The target is a DNA replication complex GINS family protein from Nitrosopumilaceae.

Target sequence: MENIKELIEEINSRKPKDYEKMSIKEVSNELHKVMEFEQMIVKKIKLFEDDHQEPDLIKYAKMIYKKIIERETSLIQETYLKKIDSQYLNS

Starting nanobody, numbered sequentially along the chain: EVQLVESGGGLVQPGGSLRLSCVGSGRNFEDYVTGWYRQAPGQEPEFLARILLFGTLTYADSVKGRFTISRDLAKSTVYLQMDYLKPEDTAVYYCNAVFLRRERRAWGQGTQVTVSS

Computed backbone of the complex, before any changes:
Amino acid sequence: MENIKELIEEINSRKPKDYEKMSIKEVSNELHKVMEFEQMIVKKIKLFEDDHQEPDLIKYAKMIYKKIIERETSLIQETYLKKIDSQYLNS
Amino acid sequence: EVQLVESGGGLVQPGGSLRLSCVGSGRNFEDYVTGWYRQAPGQEPEFLARILLFGTLTYADSVKGRFTISRDLAKSTVYLQMDYLKPEDTAVYYCNAVFLRRERRAWGQGTQVTVSS
Repeated sequence: MENIKELIEEINSRKPKDYEKMSIKEVSNELHKVMEFEQMIVKKIKLFEDDHQEPDLIKYAKMIYKKIIERETSLIQETYLKKIDSQYLNS
Repeated sequence: EVQLVESGGGLVQPGGSLRLSCVGSGRNFEDYVTGWYRQAPGQEPEFLARILLFGTLTYADSVKGRFTISRDLAKSTVYLQMDYLKPEDTAVYYCNAVFLRRERRAWGQGTQVTVSS
């Protein structure tokens, strides 16, 4: 089982991908991947809370993962919708 | 598969307000990105507003500050509150739902909004 410091490093190592160069299908798959990542983070944070790991680091981890997930999912969704609008509304 | 029905269009004077409703049929309405578009005769369709999966609202610059999108998940309904209406807002208004996981999109049949003296 990872500890909270290792989880924080995993969260902070995430980089957004160049979604504009992906197909519509690939962008949709990226959204699923971010949602799965969020589910994993939530489960691991719960386990570390129940294990009484460093509570200040847990609060920090909750803050940073929410910011990253919100930014990544919003970017992915807007990219997907822009691609769909280009195919169906303007062609 | 979701089906959408818009309502609330009609004739309104300039400066007036109108609230459009879009009722979705089907389960898991919360799993859709929902939004509003409009099209005037002879023009390209125009995005107006949408609600992303985690609740972020986005608006086209042309309507920001005048239009407000919202939804009621219990009623499977998305709304467009339109204030300070102008004659150039005259169009057929369409609601739209996108199920990103399966690349599916549903459109309503549209509701006419006419802004005229």

Nothing here has been tested at the bench: the structures and all effects on binding are computed predictions.

Q: What happens when the binder's CDR3 takes the replacements F99N, L100P and R101L?

A: The variant ranks better and becomes the parent sequence. Pro100 keeps the old leucine's contacts with target Leu31 and Tyr80, gives up Gln77 and adds a backbone hydrogen bond to Ser28. Arg101 lay against only target His32, whereas Leu101 also reaches Leu31 and Met35 and hydrogen-bonds to His32 through its backbone. Asn99 just grazes target Tyr80. A stiffer loop presenting leucine to a largely hydrophobic patch may explain the gain, though no replacement is tested alone.

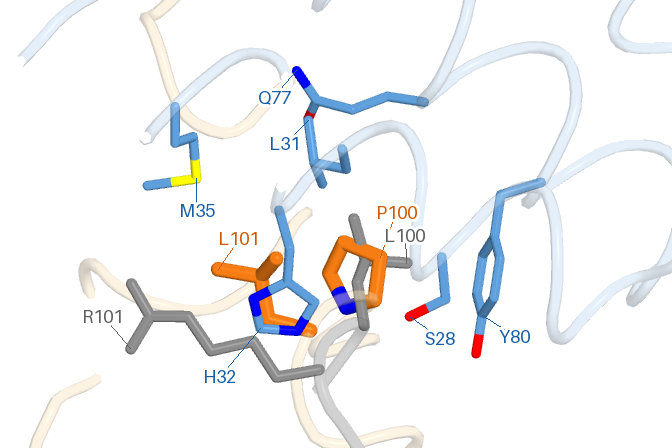
L100P and R101L near target Ser28, Leu31, His32, Met35 and Tyr80, with old side chains gray, new ones orange and target residues blue. In every panel, a dashed line is a polar contact in that particular model; only those that persist from model to model count as bonds in the text.

Q: How do R50Q and L52M in CDR2 fare with L101F in CDR3?

A: They rank far worse, and the model cannot place the binder reliably. In the parent, Arg50 forms salt bridges with target Glu78 and Asp85, which neutral glutamine cannot reproduce. Leu52 rests on target Ser74, Gln77 and Glu78, where methionine may fit differently, and phenylalanine may crowd Leu101's site.

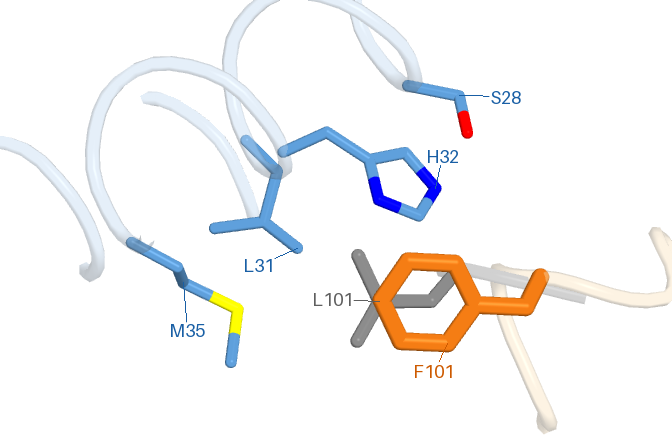
L101F laid onto the parent's pose, beside target Leu31, His32 and Met35.

Q: Suppose CDR2 takes F54G while CDR3 takes L101R and E103Q?

A: The modelled interaction gets weaker. Gly54 loses phenylalanine's contacts with target Met35 and Thr73, and Gln103 trades a salt bridge to target Lys25 for packing against Ser28 and Tyr80. Arg101 still reaches target Leu31, His32 and Met35, but its charge may suit that patch poorly.

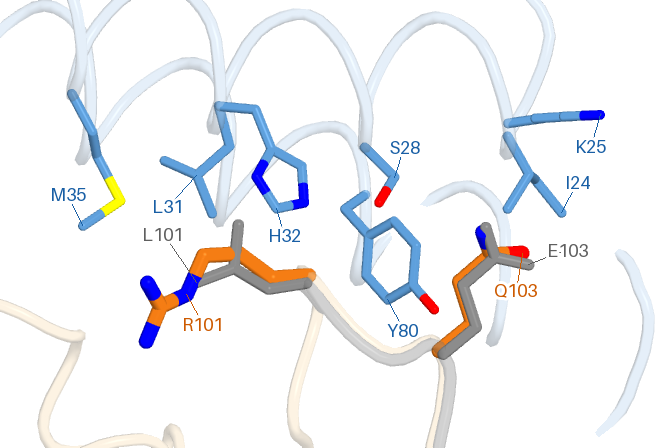
L101R and E103Q with target Lys25, Ser28, Leu31, His32, Met35 and Tyr80.

Q: What comes of R50K and L52V in CDR2, plus R105K in CDR3?

A: The combination is predicted to be strongly deleterious, leaving no dependable pose. Charge is conserved, but lysine lacks the broad guanidinium group with which Arg50 can bridge target Glu78 and Asp85. Arg105's hydrogen bond to target Tyr88 is also at stake, and valine has less reach than Leu52. Chemical similarity is no guarantee of fit.

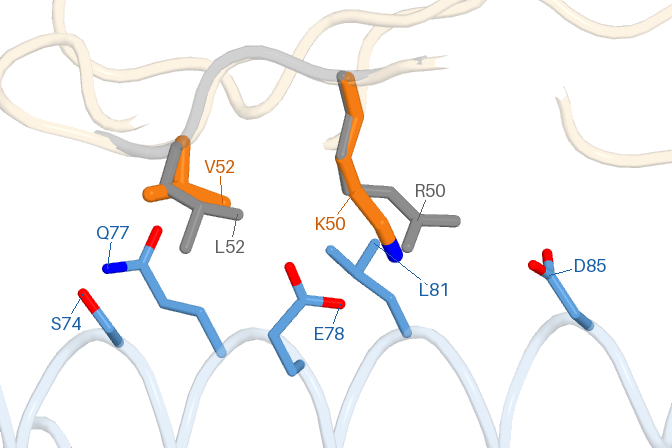
R50K and L52V laid onto the parent's pose, near target Ser74, Gln77, Glu78 and Asp85.

Q: And V33K in CDR1, with P100L and E103Y in CDR3?

A: This variant ranks far worse, with its position on the target uncertain. Val33 sits against target Leu81, a hydrophobic neighbor that probably disfavors lysine's charge. Leu100 removes proline's constraint on the loop, and Tyr103 cannot form a salt bridge with target Lys25.

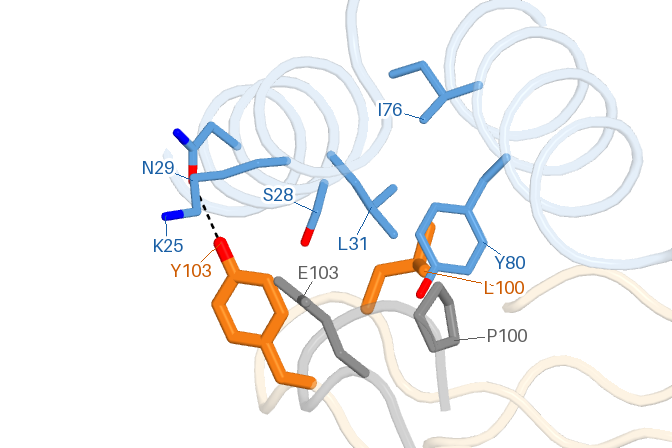
P100L and E103Y with target Lys25, Ser28, Leu31 and Tyr80.

Q: What do L52S and L53Q in CDR2 do alongside V98D in CDR3?

A: The modelled interaction becomes much weaker, and no convincing pose emerges. Val98 nestles against target Tyr80, Leu81 and Ile84, where burying an aspartate should be costly. The binder also loses the leucines that cover target Gln77, so the blame may be shared.

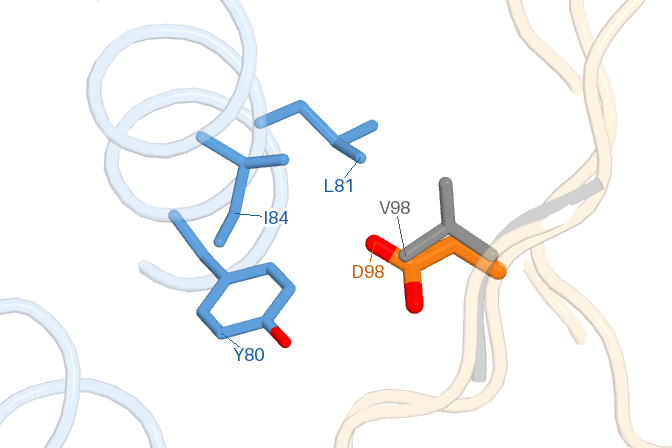
V98D beside target Tyr80, Leu81 and Ile84.

Q: Where do F54G and T56V in CDR2, with E103G in CDR3, leave the design?

A: It ranks better, and this variant is the new parent sequence. Thr56 hydrogen-bonded to target Glu70 and Ser74, while the similarly shaped but nonpolar Val56 simply leans on Glu70. Gly54 gives up target Met35 and Thr73, and Gly103 loses the Lys25 salt bridge, only brushing Tyr80. The contacts do not explain the gain, but show that Phe54 and Glu103 are dispensable in this combination.

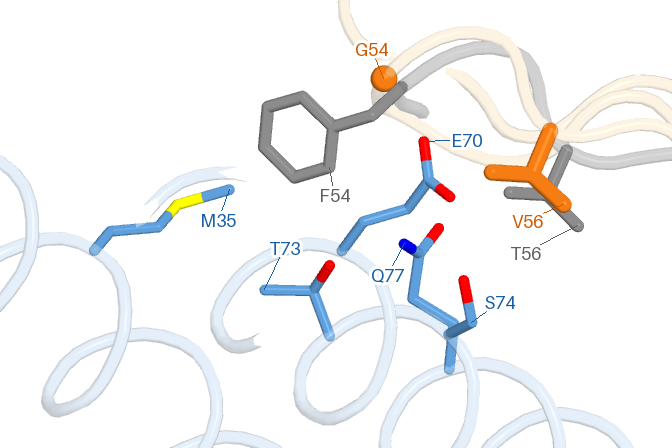
T56V and F54G with target Met35, Glu70, Thr73 and Ser74.

Q: How does the binder respond to L52I and L53G in CDR2 and L101Y in CDR3?

A: It ranks far worse and has no trustworthy placement. Gly53 removes the side chain lying on target Gln77 and may loosen the backbone that hydrogen-bonds to it. Isoleucine branches closer to the backbone than Leu52, and tyrosine may be too bulky for the patch around target Leu31 and Met35.

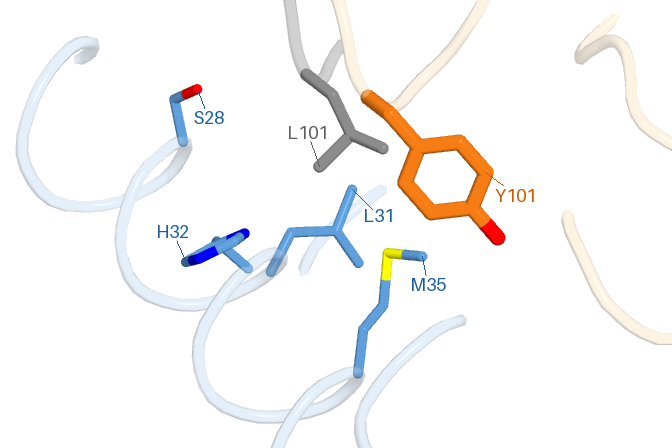
L101Y beside target Ser28, Leu31, His32 and Met35.

Q: What if a replacement goes into each CDR, with V33Y, L52M and P100A?

A: The prediction is strongly deleterious, and the binder docks differently. Residue 33 leaves target Leu81 to make hydrogen bonds with Met35, Glu38 and Gln39. Met52 now meets target Glu38, Ile69 and Thr73, while Ala100 sits by Met35, Glu36 and Gln39. Tyrosine may not fit valine's old space, and the new contacts evidently do not compensate.

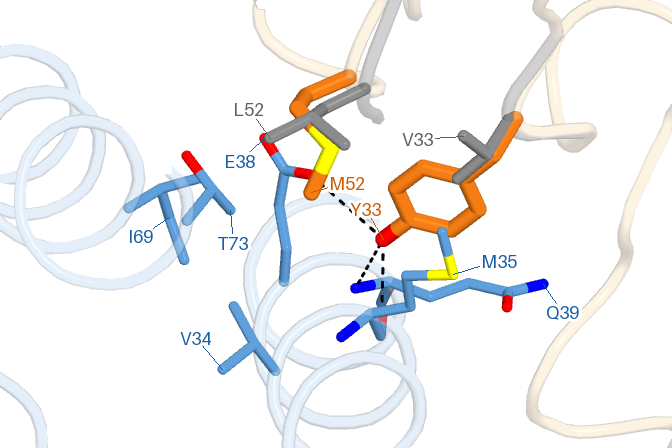
L52M and V33Y near target Met35, Glu38, Gln39, Ile69 and Thr73, with the parent laid onto the variant's pose.

Q: What is the effect of T34L in CDR1 with R102E and R104T in CDR3?

A: It is predicted to be neutral, so the parent stays. None of these positions touches the target consistently, before or after, which probably explains why even a charge reversal passes unnoticed.

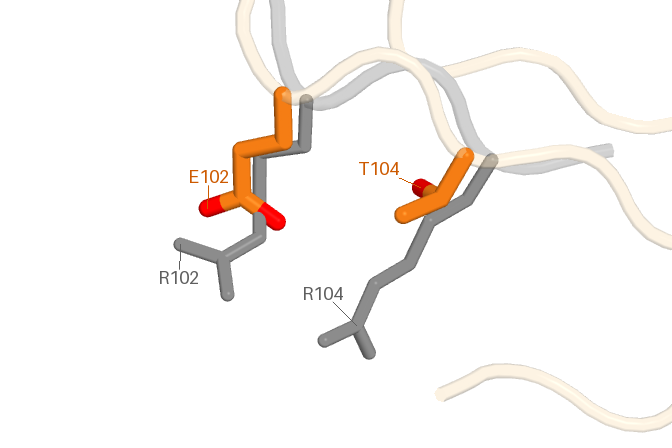
R102E and R104T, with no target residue close enough to draw.

Q: How about V33S in CDR1, L52M in CDR2 and L101F in CDR3?

A: The variant ranks far worse, without a credible pose. Serine offers target Leu81 less nonpolar surface than Val33 does. L52M and L101F have both appeared in earlier losses, which casts suspicion on them without separating their effects.

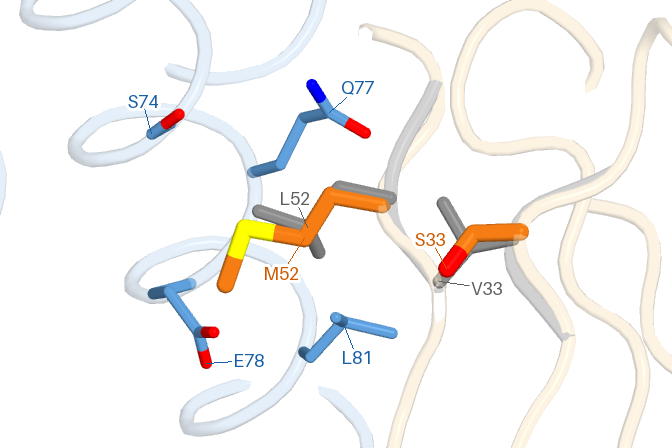
L52M and V33S laid onto the parent's pose, near target Ser74, Gln77, Glu78 and Leu81.

Q: What follows from E30G in CDR1, together with R102E and R104T in CDR3?

A: The ranking is about the same, and the parent is retained. Again, neither the old nor the new residues make lasting contact. The binder's framework Pro45 settles against target Leu89, with no evident benefit.

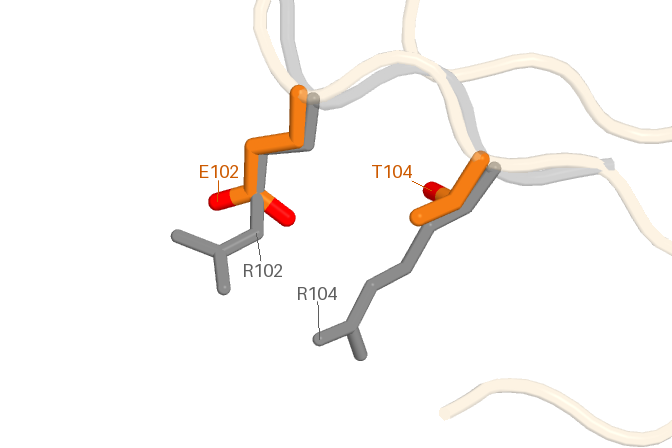
R102E and R104T, shown without target residues because none is near enough.

Q: What happens when F29L in CDR1 joins P100L and L101R in CDR3?

A: The modelled interaction gets much weaker. These CDR3 replacements restore the starting residues. Leu100 touches target Gln77 and Tyr80 but loses Leu31 and the backbone hydrogen bond to Ser28, while Arg101 only skims His32. Position 29 stays off the interface. This supports a role for the Pro100 and Leu101 pair, although F29L could affect loop structure.

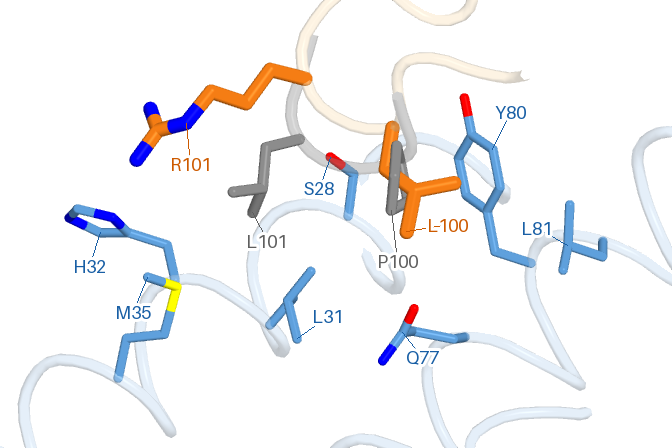
P100L and L101R with target Ser28, Leu31, His32, Met35, Gln77 and Tyr80.

Q: How does a variant with R50I and T58M in CDR2 and R105V in CDR3 compare?

A: It ranks far worse, and its docking is unresolved. Target Glu78 accepts a salt bridge from Arg50 and a hydrogen bond from Thr58, and the nonpolar replacements can supply neither. Valine may also fall short of target Tyr88, which Arg105 touches in this parent.

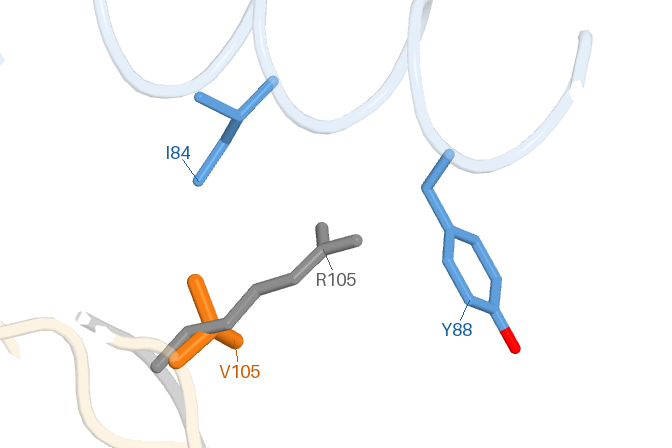
R105V laid onto the parent's pose, beside target Ile84 and Tyr88.

Q: And V33D in CDR1, combined with R50K and L52Y in CDR2?

A: These are predicted to be strongly deleterious, with no reliable complex. Aspartate would put a charge against target Leu81, lysine may not reproduce Arg50's pairing with Glu78, and tyrosine may overfill Leu52's place on the same helix.

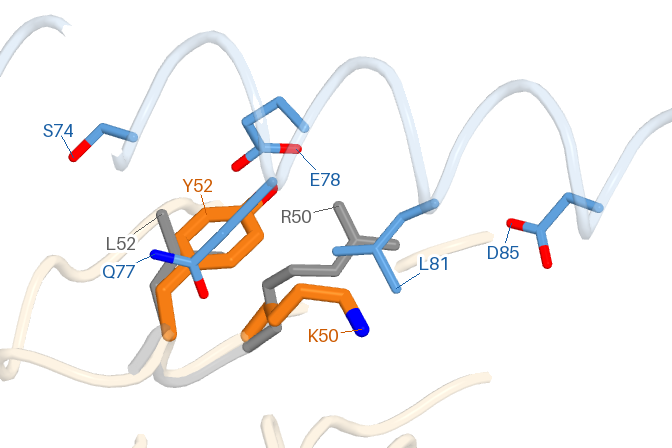
L52Y and R50K laid onto the parent's pose, near target Ser74, Gln77, Glu78 and Leu81.

Q: What results from R50E in CDR2 with N99Q and G103Y in CDR3?

A: A far worse ranking, and the model settles on no pose. Glu50 would face target Glu78 with the same charge, so repulsion in place of a salt bridge is a likely cause. Asn99 and Gly103 only graze target Tyr80, though larger residues could crowd it.

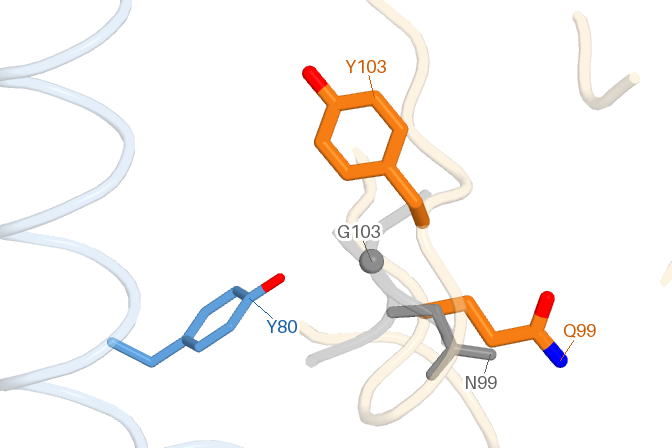
G103Y and N99Q laid onto the parent's pose, beside target Tyr80.

Q: What do N28P and E30G in CDR1 bring, along with R104T in CDR3?

A: They are predicted to be beneficial, and the variant becomes the parent sequence. Binder positions 28 and 30 stay clear of the target, Thr104 only brushes target Tyr80, and Pro45 regains target Leu89, as it also did in a neutral variant. Contacts therefore explain little. Proline may favor a useful CDR1 shape, but N28P is never tested alone.

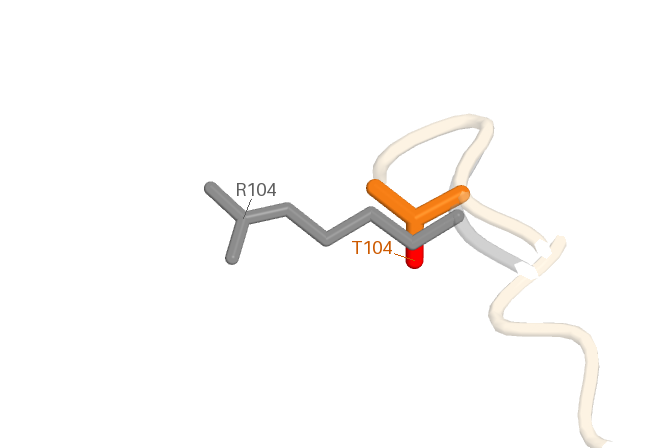
R104T, with no target residue close enough to appear.

Q: How do V56I in CDR2 and L101I and R105Y in CDR3 perform?

A: The modelled interaction is much weaker. Ile56 still touches target Glu70, and Ile101 keeps Leu31, His32 and Met35, though its backbone hydrogen bond moves from His32 to Ser28. In this parent, Arg105 lies on target Ile84 and forms a salt bridge with Asp85, whereas Tyr105 rests on Tyr88 instead. Thr58 also loses its hydrogen bond to target Glu78. Poorer pairing with these acids is a plausible cause.

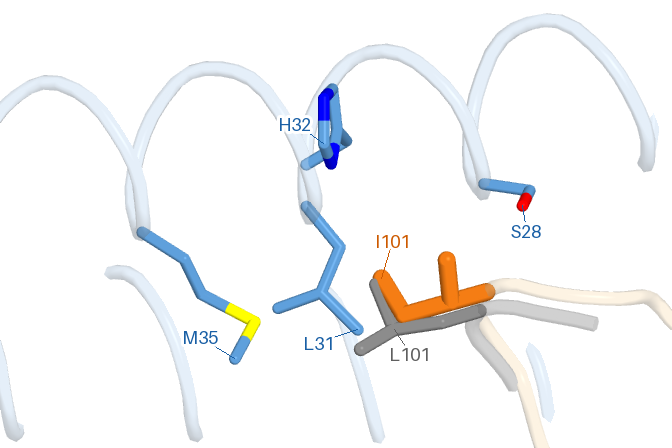
L101I with target Ser28, Leu31, His32 and Met35.

Q: What about L53H and T58K in CDR2, with V98A in CDR3?

A: The variant ranks far worse. His53 keeps the backbone hydrogen bond to target Gln77 but loses leucine's packing. Lys58 touches target Glu78 without forming a salt bridge or keeping threonine's hydrogen bond. Ala98 hardly reaches target Leu81 and lets go of Tyr80 and Ile84, probably leaving a hydrophobic gap.

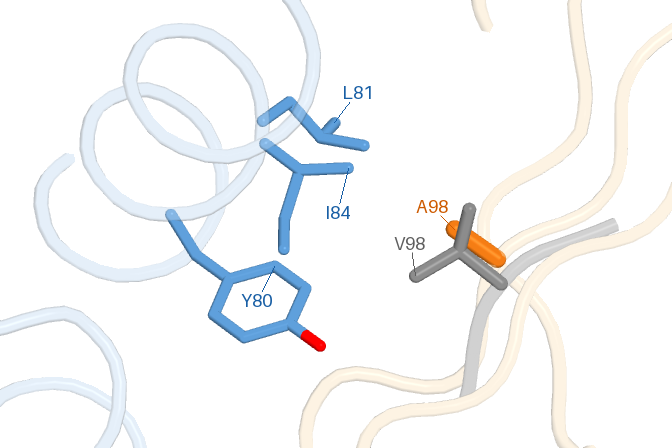
V98A beside target Tyr80, Leu81 and Ile84.

The best design carries N28P, E30G, F54G, T56V, F99N, L100P, R101L, E103G and R104T. It ranks far better than the starting nanobody, and its interface is predicted with confidence.

Final sequence: EVQLVESGGGLVQPGGSLRLSCVGSGRPFGDYVTGWYRQAPGQEPEFLARILLGGVLTYADSVKGRFTISRDLAKSTVYLQMDYLKPEDTAVYYCNAVNPLRGTRAWGQGTQVTVSS

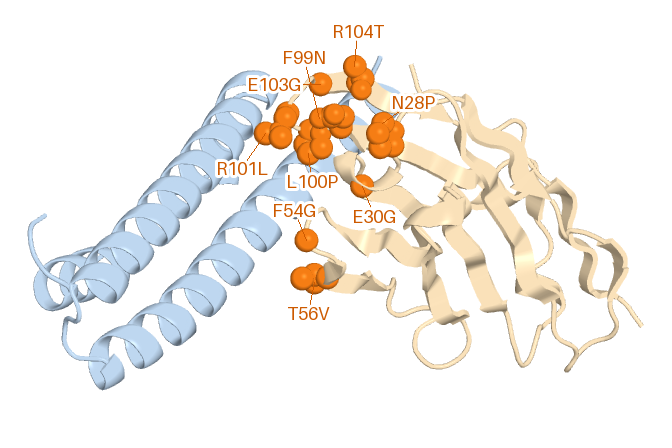
The final complex, with the target pale blue, the binder pale orange and side chains that differ from the start as orange spheres.

What does this target want from a binder? The predictions favor nonpolar side chains fitted closely to its helices: binder Val33 on target Leu81, Val98 on Tyr80, Leu81 and Ile84, and Leu52 and Leu53 around Gln77. In CDR3 they favor Pro100 followed by Leu101, covering target Leu31, His32 and Met35 and making backbone hydrogen bonds to Ser28 and His32.

They also favor polar partners for the target's acids. Binder Arg50 pairs with both Glu78 and Asp85, helped by Thr58 at Glu78 and by Arg105 and framework Tyr37 at Asp85. Binder positions 30, 34, 102 and 104 appear tolerant of change.

The predictions argue against charge at binder positions 33 and 98, aromatic bulk at 33, 52 and 101, and losing the arginines at 50 and 105. Every variant that replaces Val33, Arg50 or Leu52 ranks far worse, even with similar residues. Since replacements always come in groups, these preferences are inferences from recurring patterns.